# Nanobody edits at the surface of Lrp

The target was the leucine-responsive regulatory protein Lrp from Sulfolobales.

Target sequence: MSDKRRVEIDTVDKKLLMELLRDSRVSLRRLAEEMNVSPATLHNRLLRLMQEGVVKGFIALLDYTKLGYSLTSIIMAKVDGKHLVEFEKEISNYDNVIAVYDIVGEYDVAIVAKFRSVEDLDNFLKNLLKNPKVERTHTSIVLNVVKEDPRIRVI

Starting nanobody, numbered sequentially along the chain: EVQLQASGGGFVQPGGSLRLSCAASGYNLGRVGVGWFRQAPGKEREFVSAISNSWGDSTYYADSVKGRFTISRDNSKNTVYLQMNSLRAEDTATYYCAPVVIQYIDEFLKYYNYWGQGTQVTVSS

A model of the two together, with the target as the first chain:
Amino acid sequence: MSDKRRVEIDTVDKKLLMELLRDSRVSLRRLAEEMNVSPATLHNRLLRLMQEGVVKGFIALLDYTKLGYSLTSIIMAKVDGKHLVEFEKEISNYDNVIAVYDIVGEYDVAIVAKFRSVEDLDNFLKNLLKNPKVERTHTSIVLNVVKEDPRIRVI
Amino acid sequence: EVQLQASGGGFVQPGGSLRLSCAASGYNLGRVGVGWFRQAPGKEREFVSAISNSWGDSTYYADSVKGRFTISRDNSKNTVYLQMNSLRAEDTATYYCAPVVIQYIDEFLKYYNYWGQGTQVTVSS
């Protein structure tokens, strides 16, 4: 992510964002009436929030376990520093990887990924270790997903 | 406040093809959905096609243009294209592009008011 600047939002923006976090299928017309603004105002605010990168899109939340992705892993990788950004970009393109964090400490990258089986996890790890940019890894297999929610409930 | 620039219109015979372009400066088309709309003289502006800013670039088409028109996006050029094939007299209109929130595309025409000049497409024998 090259655009990390802070975006200023006002009370209208905050209310719009909180309603979208609650249910992104909310009617802008109904919300505008509730907020005593025009629907055009909310629509334009949403376009601006998308242009500024605050609202990245609209998706359904799924329970991947019910779809056969019963295995979650947190994989830490130590990566050659001059290749770190390139590695992060590569791993971010894997369809089953839901998060990639650039971190400090013993490891450089933390990866959260979903798998259908131990075999799929093993193949992923083998491919990772074949990458000459990767010095070592540490894999934690998640016993239970107690909470996995992309939302914070305060703005 | 930002108007997207539609271009590439012209005169074409029935069955012909045109490619329209939608571009902007200072506005990142990769962060929003982009929609194409058209308006014939004496008629209301209507939806033609849209492309999302989401994974996979989901595409949407009005029934009247499905199979004939193809929308695409080139983020490296900050441009969205509408390839129009098998053009018919009924496709004659001024074509406009606009940023859209795909989630609310059904209501978009009621609220959006930053239409640009558009580009004229004329299909005649």

All structures and binding effects described here were predicted from computer models, and none was measured.

## The CDR loops and the target's helices

Y114F in the binder was expected to leave affinity for the target about the same. Y114, at the end of CDR3, only grazed target N44, whereas phenylalanine packed against it. The hydroxyl appeared dispensable, but the closer contact brought no clear benefit, and the starting design was retained.

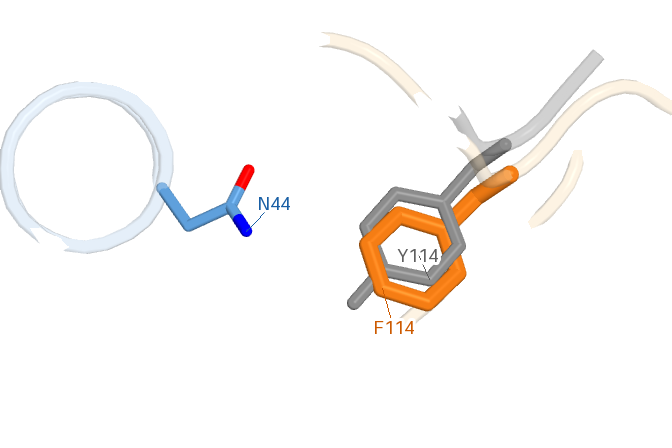
Y114F beside target N44, with the old side chain in gray, the new one in orange and target residues in blue, as in all the close-ups. In every panel, a dashed line is a polar contact in that particular model; the text goes by what most predictions agree on, which may be fewer bonds.

Under Y27D + R31K + P99F + Y104F, the predicted interface became far weaker. In CDR1, Y27 and R31 had rested on target Q51, and R31 had also formed a salt bridge with target D3. In CDR3, P99 had touched target L47, while Y104 had hydrogen-bonded to the backbone of target S24 and V26, a role that phenylalanine's side chain cannot fill. The variant could not be placed reliably on the target, so no single edit could be blamed, and all were dropped.

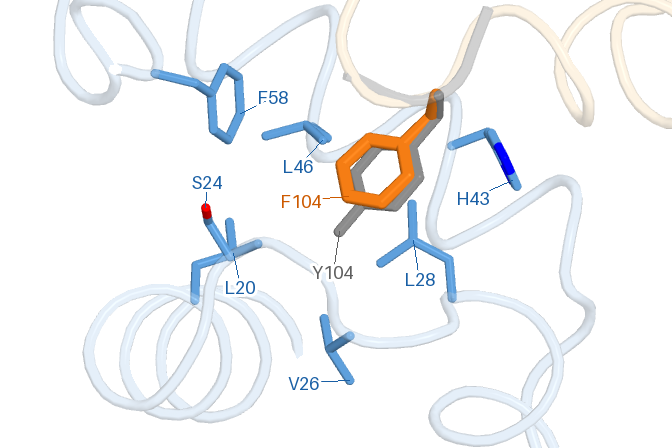
Y104F among target L20, S24, V26, L28, H43, L46 and F58.

V32I + V101L + Y111D + Y112I seemed, in the model, to hurt binding. I32 in CDR1 settled against target M50 and Q51, which valine had only brushed. In CDR3, L101 kept target L46 and L47 but exchanged M50 and F58 for H43. D111 traded the tyrosine's broad packing for a salt bridge to target R29 and a hydrogen bond to H43, and I112 lost touch with target L47. The new contacts may not have repaid the lost hydrophobic ones, and the set was discarded.

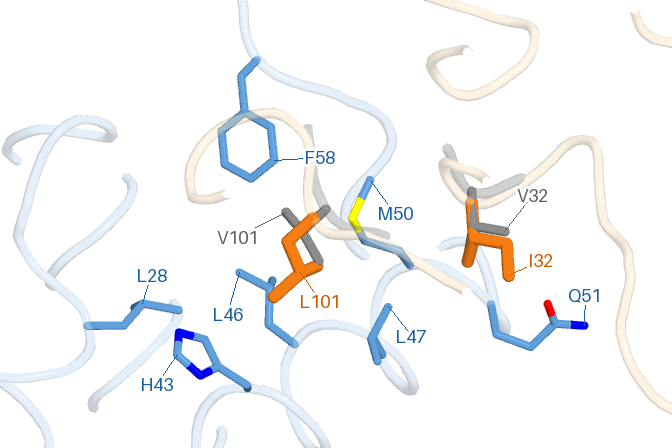
V101L and V32I with target L28, H43, L46, L47, M50, Q51 and F58.

## The end of CDR3 and the CDR2 loop

Y112I alone was predicted to be a roughly neutral change. The tyrosine's contact with target L47 again disappeared, while binder V32 gained packing on target M50 and Q51, and binder W55 on target I59. The ring at 112 thus seemed replaceable, and its loss alone did not explain the previous result. The starting design remained the best design so far.

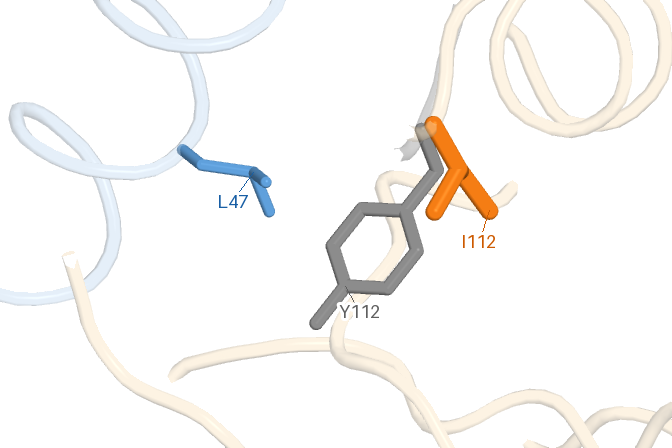
Y112I near target L47.

Judged against the best design so far, N53D + P99L + Y111D + Y114F diminished predicted binding. N53 in CDR2 had hydrogen-bonded to the backbone of target K56, and aspartate lost that bond, plausibly because its side chain cannot donate one. L99 still touched target L47, F114 packed on N44, and D111 again paired with R29. The lost bond was a possible cause, although it was not tested separately. None of these edits was kept.

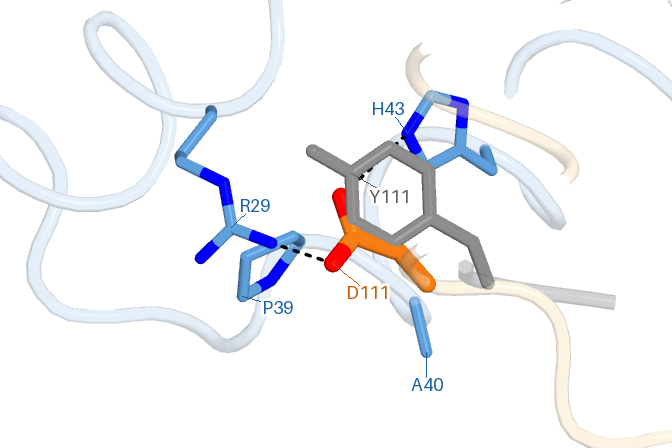
Y111D with target R29, P39, A40 and H43.

W55R + I102P + F108Y + Y111D in the binder was expected to raise affinity for the target. In CDR2, W55 had grazed target D95, whereas R55 lay loosely beside K56 and G57. Position 102 in CDR3 made no lasting contact before or after, although proline may have stiffened the loop. F108 had packed on target H43, and tyrosine added a hydrogen bond to it and extended over P39 and A40.

D111 now only skimmed P39 and A40, so position 108 appeared to have taken over the patch once covered by Y111. No edit could be credited individually. All four were carried forward in the new best design so far.

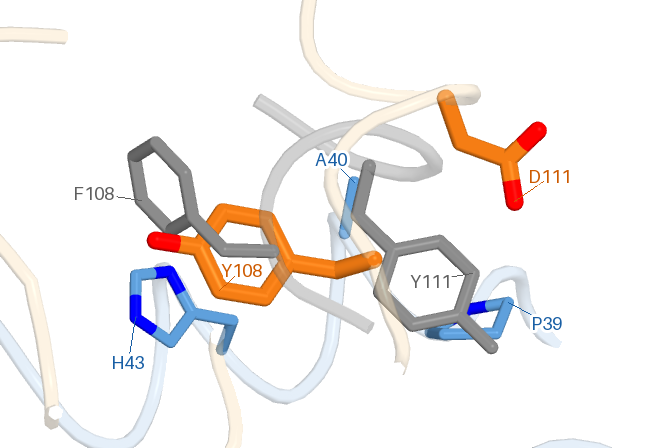
F108Y and Y111D with target P39, A40 and H43, the old binder laid onto the new pose.

## The middle of CDR3

Under Y104K, the modelled interface became much weaker. Like tyrosine, lysine hydrogen-bonded to the backbone of target S24 and V26 and packed on L28 and L46, so its own contacts did not explain the loss. Nearby, binder Q103 and E107 lost hydrogen bonds to the backbone of target S24 and R29, respectively, although binder D111 gained a salt bridge to R29. A flexible, charged chain probably suited this partly hydrophobic site less well than a rigid ring. Y104 was retained.

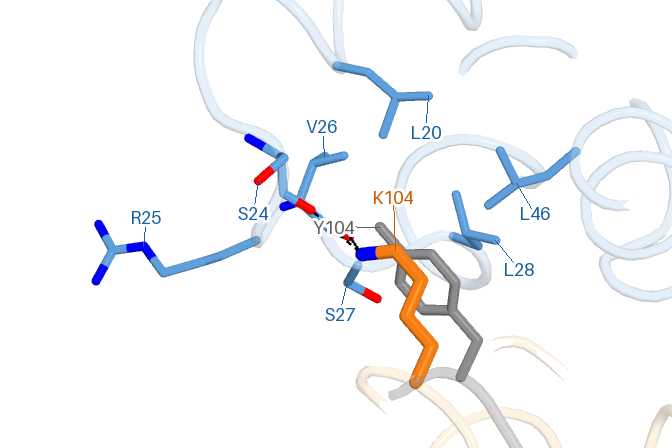
Y104K among target L20, S24, R25, V26, S27, L28 and L46.

Y108V seemed to help binding in the model. Valine gave up the hydrogen bond to target H43 but still packed on P39, A40 and H43, and binder V100 gained contact with H43. A compact nonpolar side chain apparently sufficed here, and it may have let the loop sit closer to the helix. This variant became the best design so far.

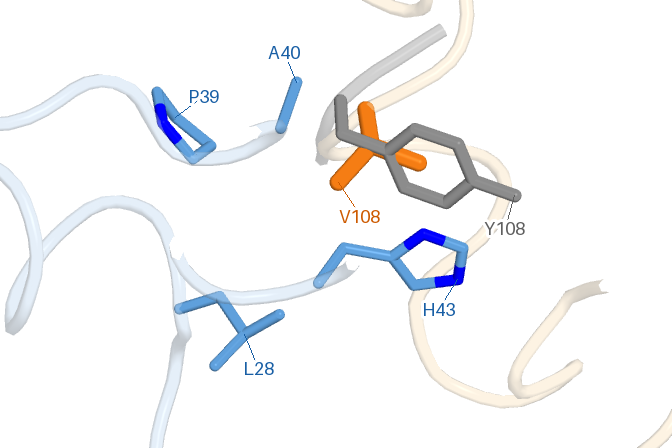
Y108V with target L28, P39, A40 and H43.

## The CDR1 edge and the other loops

Y27V was predicted to give a worse binder. Valine at this CDR1 position still touched target Q51, and binder V32 gained packing on target M50 and Q51, so the contacts offered no clear explanation. The broad tyrosine ring may have covered the glutamine better or supported the shape of the loop. The edit was not kept.

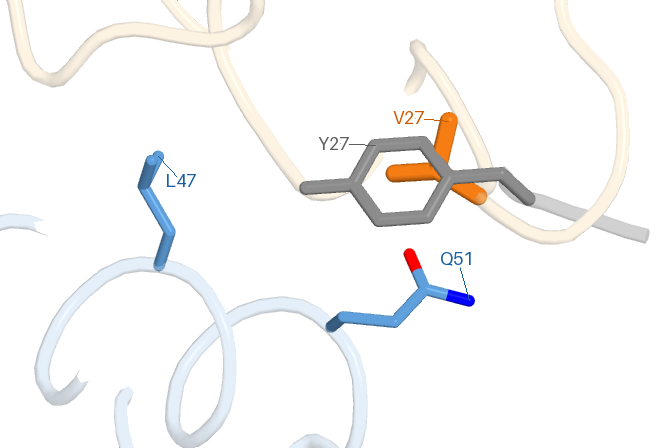
Y27V beside target L47 and Q51.

Compared with the best design so far, N53L + Q103I + V108N + Y112Q greatly diminished predicted binding. The edits removed polar groups where N53 and Q103 had hydrogen-bonded to the backbone of target K56 and S24, and put an amide where V108 had packed on target P39, A40 and H43. Y112 had been only loosely engaged. No dependable pose emerged, leaving the new contacts and the share of each edit unknown. The variant was set aside.

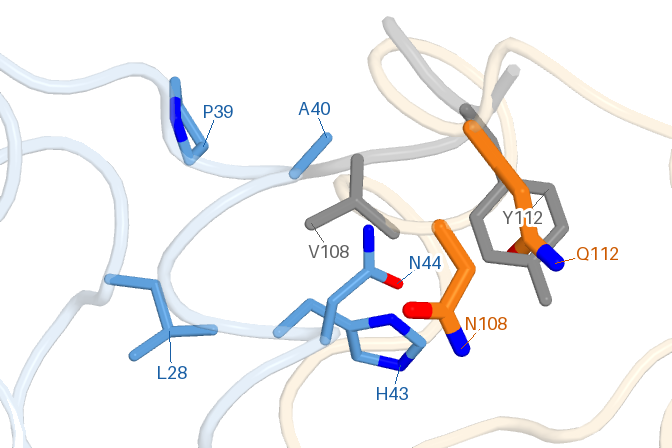
V108N and Y112Q with target L28, P39, A40, H43 and N44, the variant laid onto the earlier design's pose.

Y27N in the binder was expected to lower affinity for the target. Asparagine scarcely reached target Q51, and the backbone of neighboring binder N28 lost its hydrogen bond to that residue. With a small nonpolar and a small polar replacement both faring worse, the size or flat shape of tyrosine seemed to matter, and Y27 stayed.

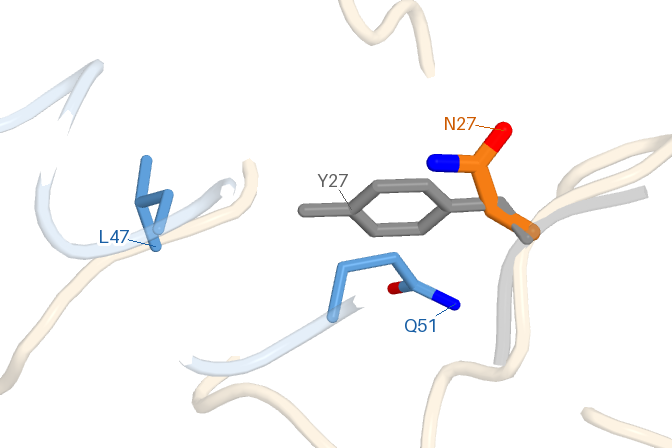
Y27N beside target L47 and Q51.

## CDR3 along target S24 to R29

Under Q103F, the predicted interface became neither clearly stronger nor weaker. The hydrogen bond to the backbone of target S24 gave way to ring packing on R25, while binder V101 lost contact with target L47. The gain and losses may have roughly cancelled, suggesting that this bond was not essential. Q103 was retained.

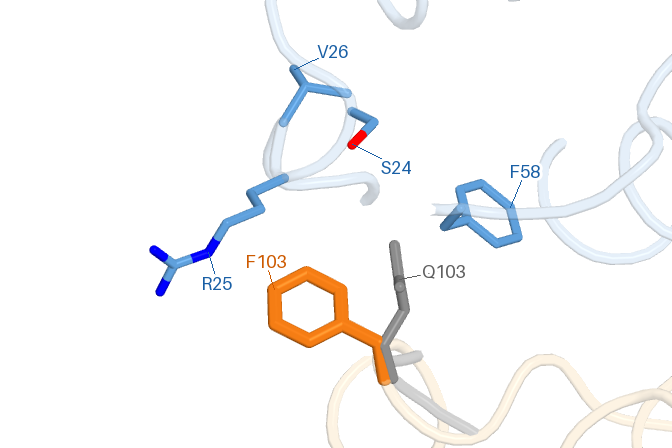
Q103F with target S24, R25, V26 and F58.

N28L + R55K + Y104G + E107P seemed to hurt modelled binding severely. L28 in the binder kept its backbone hydrogen bond to target Q51, while K55 loosened the packing that R55 had made on target K56. Glycine at 104 lost the tyrosine's hydrogen bonds and packing. E107 had hydrogen-bonded to target S27 and the backbone of L28 and R29, whereas proline lay against P39 and H43 instead. CDR3 had apparently lost much of its hold on this stretch, although the edits could not be separated. All were dropped.

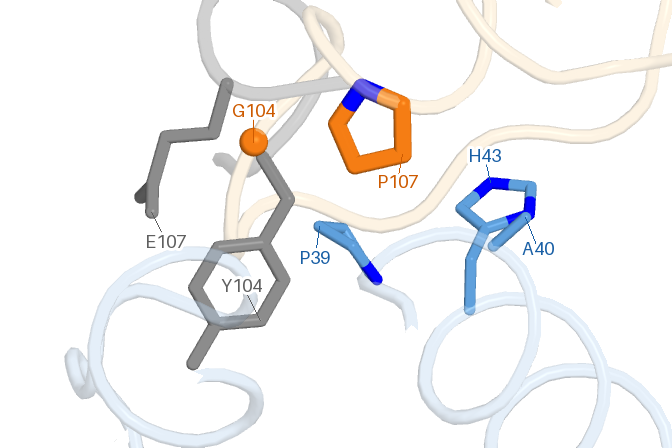
E107P and Y104G with target P39, A40 and H43, the old binder laid onto the new pose.

Y104I was predicted to give a far worse binder. Isoleucine still packed on target L28 but lost L46 and the backbone hydrogen bonds to S24 and V26. Binder Q103 also released target S24, and binder V100 left H43. Taken with the lysine variant, this suggested that the site needed both a ring and a polar tip, and Y104 stayed.

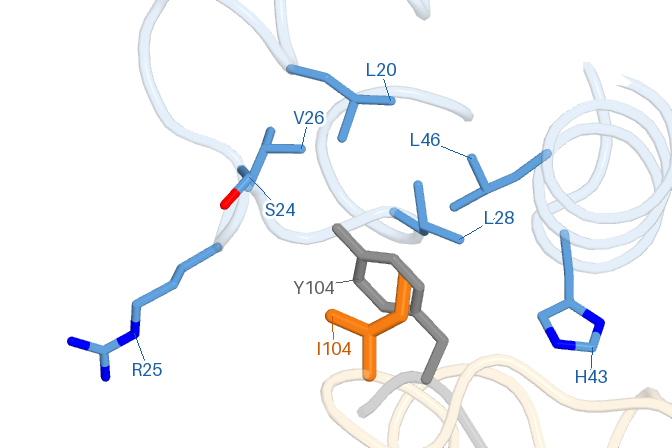
Y104I among target L20, S24, R25, V26, L28, H43 and L46.

Judged against the best design so far, E107Q made no clear change to predicted binding. Glutamine preserved the hydrogen bonds to target S27 and the backbone of L28 and R29, though it packed only on R29. The backbone of binder D106 also gained a bond to target R29. Hydrogen bonding therefore seemed more important than negative charge at this position. The edit was not adopted.

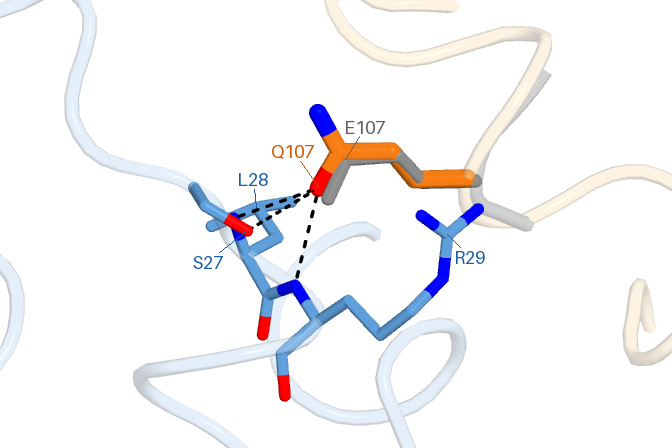
E107Q with target S27, L28 and R29.

## The interface as a whole

The best design overall differed from the start by W55R + I102P + F108V + Y111D. It was predicted to bind better than the starting nanobody, with moderate confidence in its modelled interface.

Final sequence: EVQLQASGGGFVQPGGSLRLSCAASGYNLGRVGVGWFRQAPGKEREFVSAISNSRGDSTYYADSVKGRFTISRDNSKNTVYLQMNSLRAEDTATYYCAPVVPQYIDEVLKDYNYWGQGTQVTVSS

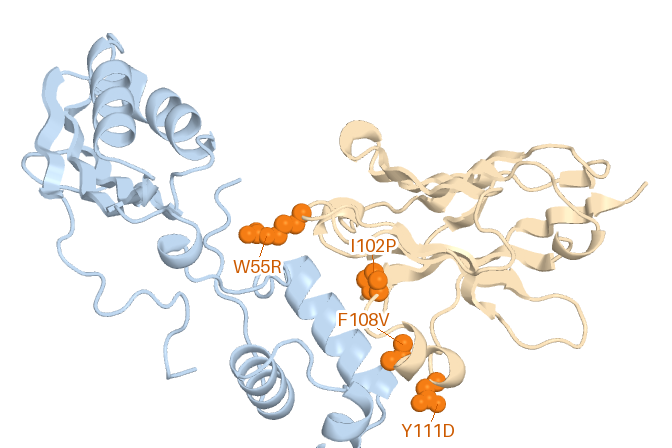
The final complex, with the target in pale blue, the binder in pale orange and the side chains that differ from the start as orange spheres.

The predictions favored an interface carried mainly by CDR3. The clearest preference was for tyrosine at binder position 104, packing on target L28 and L46 while hydrogen-bonding to the backbone of S24 and V26. Position 108 favored compact, nonpolar valine over tyrosine against target P39, A40 and H43, and position 107 accepted either glutamate or glutamine along target S27 to R29. In CDR1, position 27 favored a large ring against target Q51.

Binder V101, against target H43, L46, L47 and F58, and binder N53, at the backbone of target K56, also held contacts in the final model, although neither was edited alone. Positions 103, 112 and 114 tolerated the single edits tried. The predictions argued against shrinking Y27, replacing Y104 with an aliphatic or charged side chain, and counting on a salt bridge to target R29, which appeared in several variants modelled as weaker.